# Reading a Binding Site on a Peptidase MA Protein, Mutant by Mutant

Target, a Peptidase MA superfamily protein from unclassified Pseudobutyrivibrio: MKGIGDKIKHIRDMFDYRDSINITVTSQNEIKNPLPDWVVAFAYDNTIYILDKLLDAPVHYQQEIIIHEFVHLATERYKKNMPLCLYEGVAMYLADQKEKLVDIIEVSKQIDLNNVDYSNPLLYVYSFNITYMLVQKYSLSILVELIKNGCIKKIYNYISK

Starting binder, a designed miniprotein: MSEDERRIFAALFAYQALKAEGKPPTPEALQELAQALLESGEGASWEWWWSSSSGRFRFRRRR

Backbone model:
Amino acid sequence: MKGIGDKIKHIRDMFDYRDSINITVTSQNEIKNPLPDWVVAFAYDNTIYILDKLLDAPVHYQQEIIIHEFVHLATERYKKNMPLCLYEGVAMYLADQKEKLVDIIEVSKQIDLNNVDYSNPLLYVYSFNITYMLVQKYSLSILVELIKNGCIKKIYNYISK
Amino acid sequence: MSEDERRIFAALFAYQALKAEGKPPTPEALQELAQALLESGEGASWEWWWSSSSGRFRFRRRR
Repeated sequence: MKGIGDKIKHIRDMFDYRDSINITVTSQNEIKNPLPDWVVAFAYDNTIYILDKLLDAPVHYQQEIIIHEFVHLATERYKKNMPLCLYEGVAMYLADQKEKLVDIIEVSKQIDLNNVDYSNPLLYVYSFNITYMLVQKYSLSILVELIKNGCIKKIYNYISK
Repeated sequence: MSEDERRIFAALFAYQALKAEGKPPTPEALQELAQALLESGEGASWEWWWSSSSGRFRFRRRR
């Protein structure tokens, strides 16, 4: 897990996240609520829950997932400021996770990006693309400030029309 | 090693250690071992890396 500490420190500073975190390994069988089969980790209440099946994957993937879930903890206090595609897209961007490129402006003419949820198989494709575009347009540091001050929702809705 | 890194390392090492000993990695056993590693751990007694030949995390005592 080389370099993960530096990334986590940077994300803490970015979102003013100062709480101590816990890391817990568990299994699908120990989870009371059913989870989709593709879930390998989740974050809740300053805790990253790692499902044991993640630990059989390549270490670079494990690192990406851990950083992704950490971003969810660090951005939880701003979650009301973000549509779902942005909430997931910021976590993907900071975890250096990539998806298929699509023309997200053209997609937004055909679907309402505010209505995409976890049941949509293209959620992460849309999340990656809208967030990447916003970072290119504003820079990461400005996008983060727009998230923190609650101004990003209006911009997102304008672009996603 | 940052505190965030120590917590991540402790969780991952506990899982691998229980598996290597043939012990079930129950949440209770993992929690106990990870906590013991954190409490023992001044600190940075261990290195870790991905071993492409075994396909596993490897750990060794730092020299």

The binder has two helices followed by a two-stranded hairpin. Its first helix lies near the target's Ile4, Gly5, Ile8 and Arg12, the strand residues Ile21 and Ile23, and Asp52 and Leu55. Its second helix faces the target's Val25 and Glu30, and its hairpin covers Met1 and Val59. The site is thus largely greasy, with a few charges at its margins. Every structure here, and every gain or loss, is a computed estimate rather than a measurement.

## The first helix and the hairpin

What if the first helix takes E5M and Y15R together? In the starting design, the binder's Glu5 packs on the target's Gly5, and Tyr15 lies against Asp52 and Leu55. The mutant comes out behind in the prediction, so the starting design remains the running best. The model does not settle on a placement for the new side chains. Perhaps Arg15, though opposite in charge to Asp52, covers Leu55 less well than an aromatic ring.

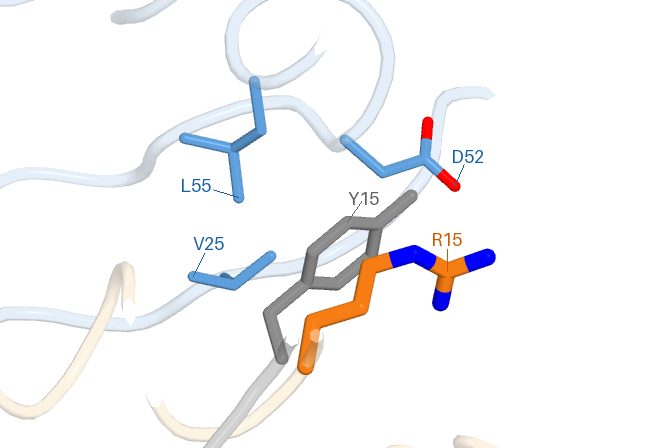
Y15R laid onto the earlier design's pose, near the target's Val25, Asp52 and Leu55; the old side chain is gray, the new one orange and the target's residues blue. Only one of the repeated predictions is pictured each time, with dashes for its possible hydrogen bonds; the description keeps to bonds found in a majority of the models.

Can the greasy contacts be reshaped with L12I, W50Y and F57W? The binder's Leu12 packs on the target's Leu55, Trp50 on Pro58 and Val59, and Phe57 on Met1 and Val59. Computed binding goes up, and all three substitutions are carried forward. Ile12 now only grazes Met1, Leu55 and Ile66, Tyr50 keeps Val59, and Trp57 keeps both of its partners. Trp57's larger aromatic surface may help, but the three changes are not separated.

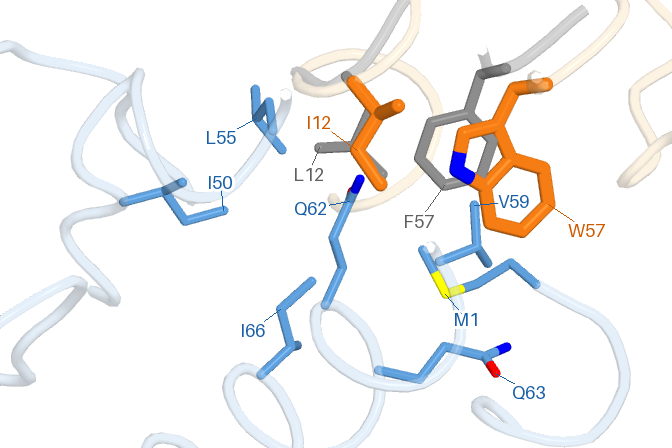
F57W and L12I, with the target's Met1, Leu55, Val59 and Ile66 among the residues drawn.

Does this running best tolerate Y15K with W57F? Tyr15 still packs on the target's Asp52 and Leu55, and Trp57 on Met1 and Val59. The modelled interaction gets much weaker, and the pair is dropped. No reliable new contacts can be read from the model. Lysine lacks the aromatic surface that tyrosine offers Leu55, which may be part of the loss.

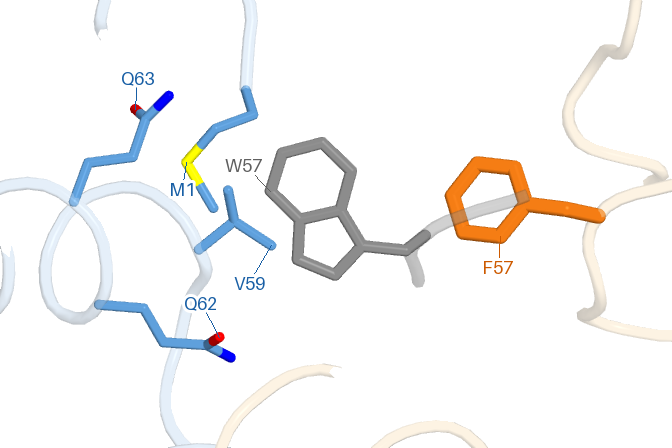
W57F laid onto the earlier design's pose, near the target's Met1, Val59, Gln62 and Gln63.

## Facing the target's strand

What do S2D and L30F do? The binder's Ser2 lightly meets the target's Gly5, while Leu30, on the second helix, packs on Val25. This mutant is expected to bind less well, and the running best is unchanged. Where the new side chains sit is uncertain. Phenylalanine is bulkier than leucine and may crowd the space beside Val25.

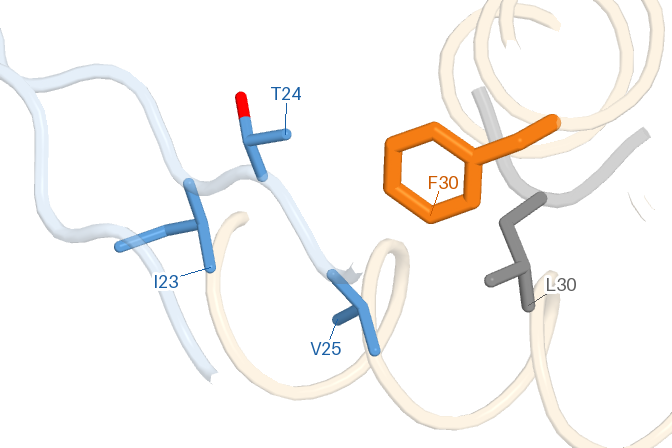
L30F, with the target's Ile23, Thr24 and Val25.

How much do two neighbors on the first helix matter, if R7Q and I8V are made together? The binder's Arg7 uses its side chain to hydrogen-bond to the backbone of the target's Ile21, and Ile8 packs on Ile23 and Ile66. Together the substitutions are expected to hurt badly, and neither is kept. The new contacts are unresolved. Valine is smaller than isoleucine, so it may fill less of the greasy space.

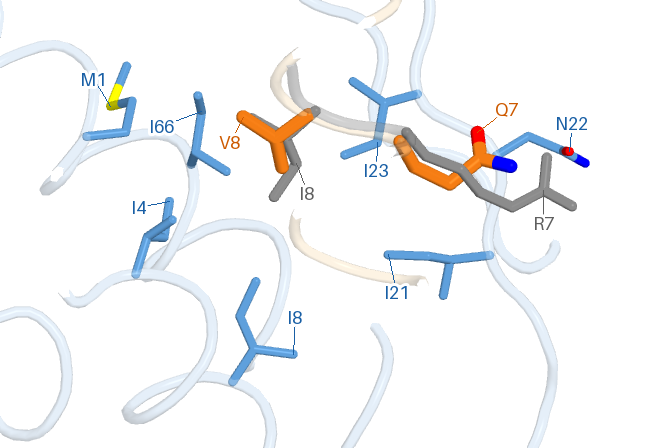
I8V and R7Q, with the target's Ile4, Ile8, Ile21, Ile23 and Ile66 among the residues drawn.

What follows from D4G, R7L, A11R and P27F at once? The binder's Asp4 packs on the target's Ile8 and Ile21 and forms a salt bridge with Arg12. Arg7 holds the backbone of Ile21, Ala11 packs on Ile23, and Pro27 packs on Glu30. Computed binding drops sharply, so the running best stands. The model gives no dependable new arrangement. Glycine has no side chain with which to keep the salt bridge, a likely contributor among four changes.

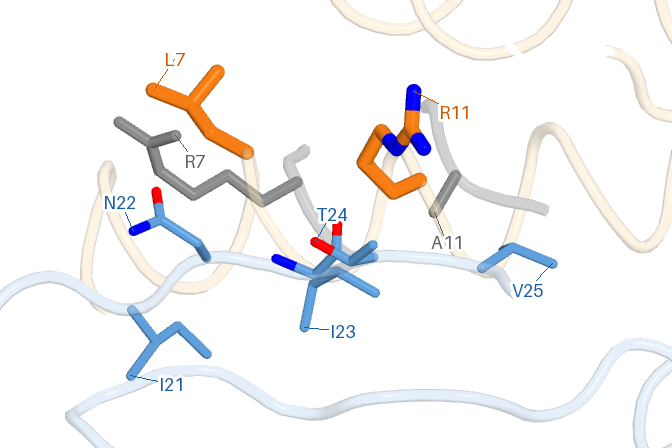
A11R and R7L laid onto the earlier design's pose, near the target's Ile21, Asn22, Ile23, Thr24 and Val25.

## From the hairpin to the second helix

Can the hairpin change again, through Y50W and W57R, alongside I12A and L37F? Tyr50 packs on the target's Val59, Trp57 on Met1 and Val59, and Ile12 makes only light contacts; Leu37 has no lasting contact with the target. The mutant falls far behind in the prediction and is set aside. Its new contacts remain unclear. Arg57 would put a charge where an aromatic ring met greasy neighbors, which plausibly costs binding.

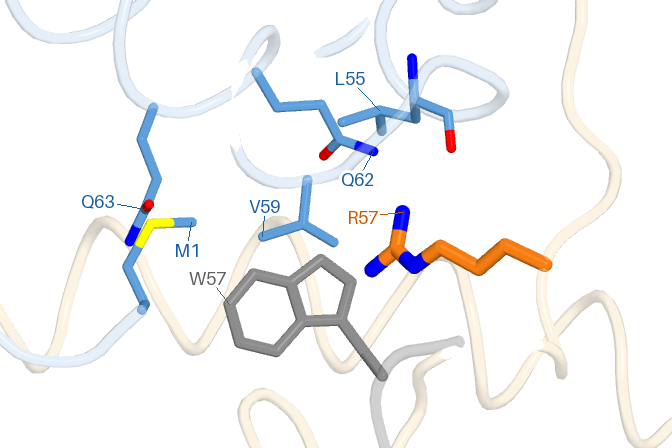
W57R laid onto the earlier design's pose, near the target's Met1, Leu55, Val59, Gln62 and Gln63.

Is the polar end of the first helix replaceable by D4L and R7Q? Here Asp4 pairs with the target's Arg12 and packs on Ile8 and Ile21, while Arg7 bonds to the backbone of Ile21. The modelled interaction becomes far weaker, and the running best keeps both residues. No trustworthy replacement contacts emerge. Leucine carries no charge, so it cannot renew the salt bridge; that probably matters, though R7Q is changed too.

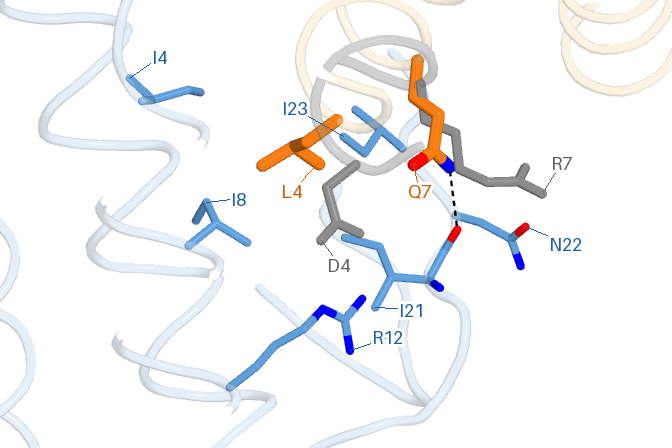
D4L and R7Q, with the target's Ile8, Arg12, Ile21 and Ile23 among the residues drawn.

What if L30S joins F13M, W46Y and S52E? Leu30 packs on the target's Val25; the other three original residues have no steady contact with the target. This mutant comes out far ahead in the prediction and becomes the running best. The pose shifts. Ser30's side chain now hydrogen-bonds to the backbone of Val25, and Glu52 lightly meets Val59. Elsewhere, Tyr15 gains a hydrogen bond to Asp52, Pro25's backbone bonds to Thr26, and Pro27 packs on Thr26. The small, polar serine may suit this spot, but the gain belongs to the group.

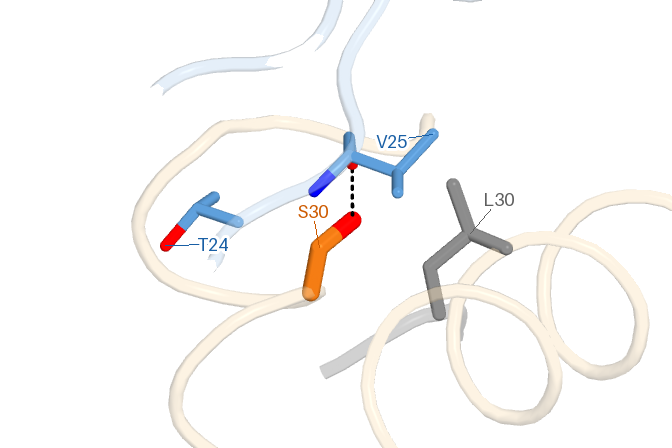
L30S, with the target's Thr24 and Val25.

## Around the hairpin and along both helices

Can residues away from the target matter, as in G43I and S54D? Neither original loop residue has a steady contact with the target. Computed binding goes up, and both substitutions are carried forward. The new residues do not settle on the target either, although Tyr50 gains a side-chain hydrogen bond to the backbone of the target's Leu55. The contacts do not show how the substitutions would cause this.

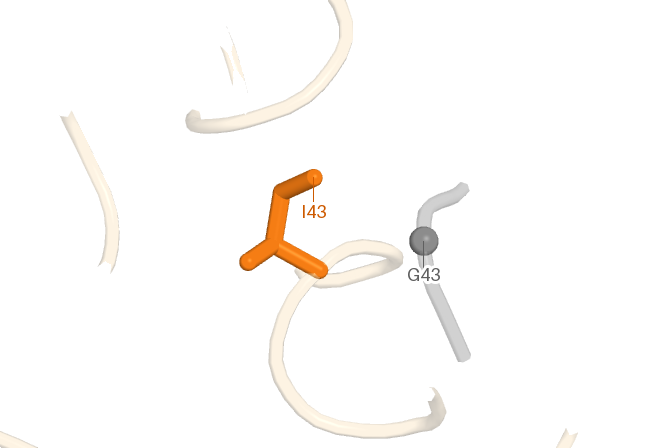
G43I, with no target residue close enough to be drawn.

What becomes of the first helix with D4Y, R7E and Y15S, plus P24I in the following loop? Asp4 holds the target's Arg12 and packs on Ile8, and Arg7 bonds to the backbone of Ile21. Tyr15 packs on Val25, Asp52 and Leu55 and hydrogen-bonds to Asp52; Pro24 lightly meets Glu30. The combination is expected to hurt greatly, and the running best is retained. The new side chains have no settled positions. Serine is much smaller than tyrosine and probably leaves Leu55 less covered.

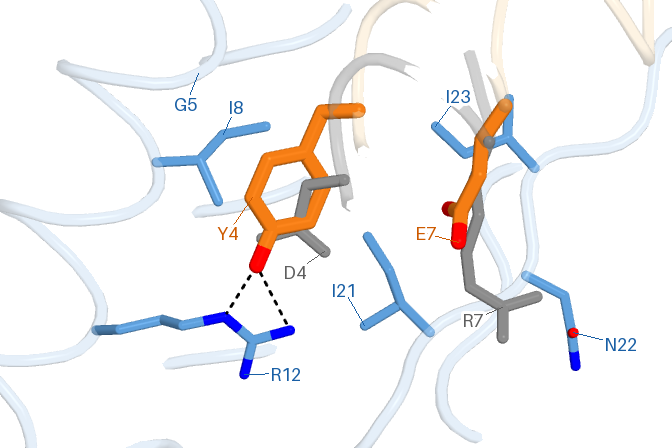
D4Y and R7E, with the target's Ile8, Arg12, Ile21 and Ile23 among the residues drawn.

Can larger or charged groups replace Ile8 and Ser30, through I8E and S30R? Ile8 packs on the target's Ile4, Ile23 and Ile66, while Ser30's side chain bonds to the backbone of Val25. The prediction puts this mutant far behind, and neither substitution survives. Its contacts cannot be assigned with confidence. A charged glutamate is a poor match for three isoleucines, a likely part of the problem.

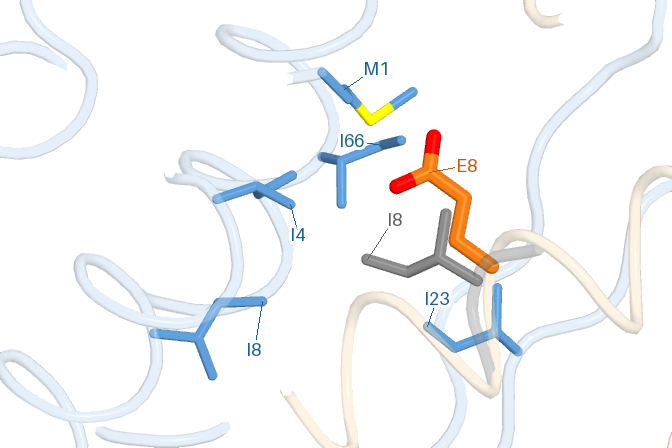
I8E laid onto the earlier design's pose, near the target's Met1, Ile4, Ile8, Ile23 and Ile66.

What happens when both helices gain a leucine, through A17L and Q31L? Ala17 has no steady contact with the target, and Gln31 only skims Asn22 and Thr24. The modelled interaction gets stronger, and this mutant becomes the running best. Leu31 packs on Asn22, and its backbone hydrogen-bonds to Thr24. Pro27 gains a backbone hydrogen bond to Thr24 and packs on Tyr49, while Gln35 bonds to Asn22. Leucine's greasy bulk may favor the closer packing, but A17L is not ruled out as a contributor.

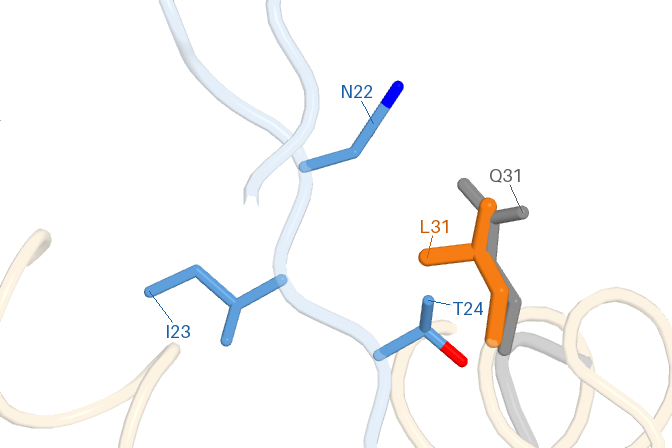
Q31L, with the target's Asn22, Ile23 and Thr24.

## The loop between the helices and its surroundings

Do A11I, P25H, P27L and W57Y refine these contacts? Ala11 packs on the target's Ile23, and Pro25's backbone bonds to Thr26. Pro27's backbone bonds to Thr24, while the residue packs on Thr26, Glu30 and Tyr49. Trp57 packs on Met1 and Val59 and hydrogen-bonds to Gln62. Computed binding goes down steeply, so the four substitutions are discarded. The model leaves their contacts open. Ile11 is larger than alanine and may crowd Ile23, but the other changes could matter as much.

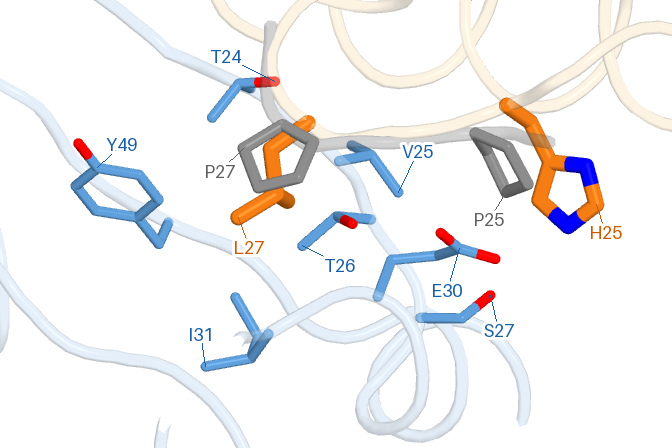
P27L and P25H laid onto the earlier design's pose, with the target's Thr24, Thr26, Glu30 and Tyr49 among the residues drawn.

Can T26I, P27R and Y50I replace the loop and hairpin contacts? Thr26 packs on the target's Glu30, and Pro27 reaches Thr24, Thr26, Glu30 and Tyr49. Tyr50 packs on Val59 and bonds to the backbone of Leu55 and Ala57. The mutant comes out far behind, and the running best holds. This time the new contacts are visible: Ile26 barely reaches Glu30, Arg27 packs on Thr24 and Thr26 with a backbone bond to Glu30, and Ile50 retains only Val59. Gly55 gains a backbone bond to Val59, but Arg7 and Ile8 lose some packing. Isoleucine's side chain cannot make Tyr50's hydrogen bonds, which may explain part of the drop.

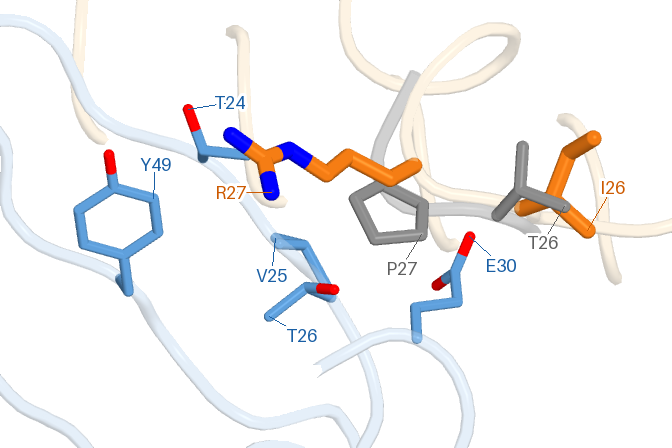
P27R and T26I, with the old binder laid onto the new pose, near the target's Thr24, Thr26, Glu30 and Tyr49.

Would closer relatives work in D4E and T26V, combined with A11K and L31A? Asp4 packs on the target's Ile8 and pairs with Arg12, Ala11 packs on Ile23, and Thr26 on Glu30. Leu31 packs on Asn22, with its backbone bonded to Thr24. The group is expected to hurt severely, and none of it is carried forward. The resulting contacts are not clear. Alanine is smaller than leucine and probably covers Asn22 less, though this cannot be separated from the other changes.

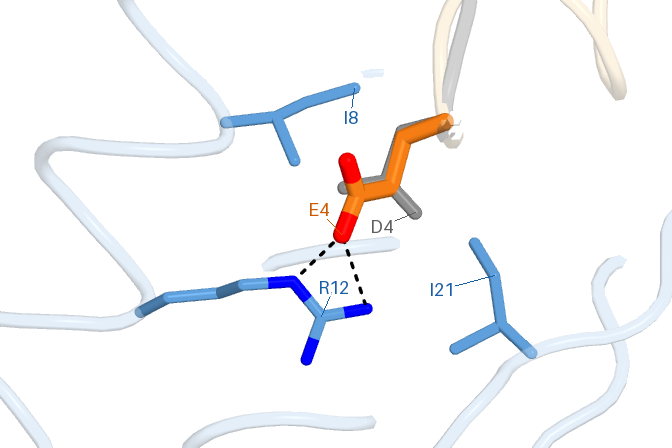
D4E, with the target's Ile8, Arg12 and Ile21.

## What this target wants from a binder

The overall best is the mutant that adds A17L and Q31L to the earlier gains, and it is predicted to be far better than the starting design.

Final binder: MSEDERRIFAAIMAYQLLKAEGKPPTPEASLELAQALLESGEIASYEWWYSESDGRWRFRRRR

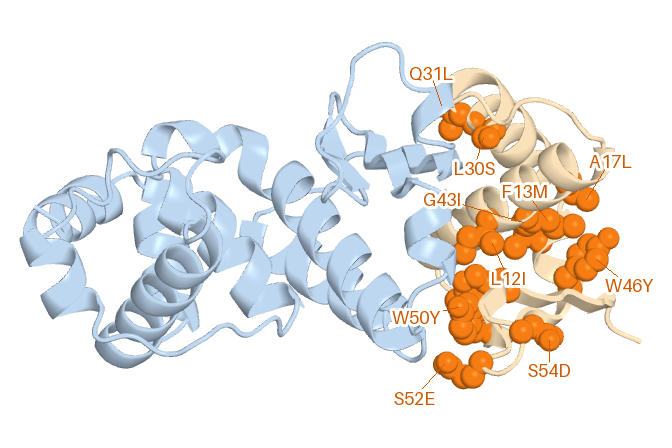
The whole final complex, with the target pale blue, the binder pale orange and the side chains that differ from the start shown as orange spheres.

On the first helix, the predictions favor Asp4 facing the target's Arg12, Arg7 at the backbone of Ile21, and greasy Ile8 among the isoleucines. They favor small Ala11 beside Ile23 and aromatic Tyr15 at Leu55 and Asp52. Replacements at these positions appear only in losing groups, including the conservative D4E and I8V.

Around the second helix, they favor Thr26 and Pro27 near Glu30, small polar Ser30 at Val25, and greasy Leu31 beside Asn22. On the hairpin, they favor Tyr50, which combines packing on Val59 with hydrogen bonds, and Trp57 over Met1 and Val59.

The predictions advise against charge at positions 8, 11 and 57, bulk at 11 and 30, and loss of the aromatic ring at 15. These lessons remain tentative, because every mutant combines at least two substitutions and no single one is isolated. The gain with G43I and S54D is a further caution: contacts alone do not explain every result.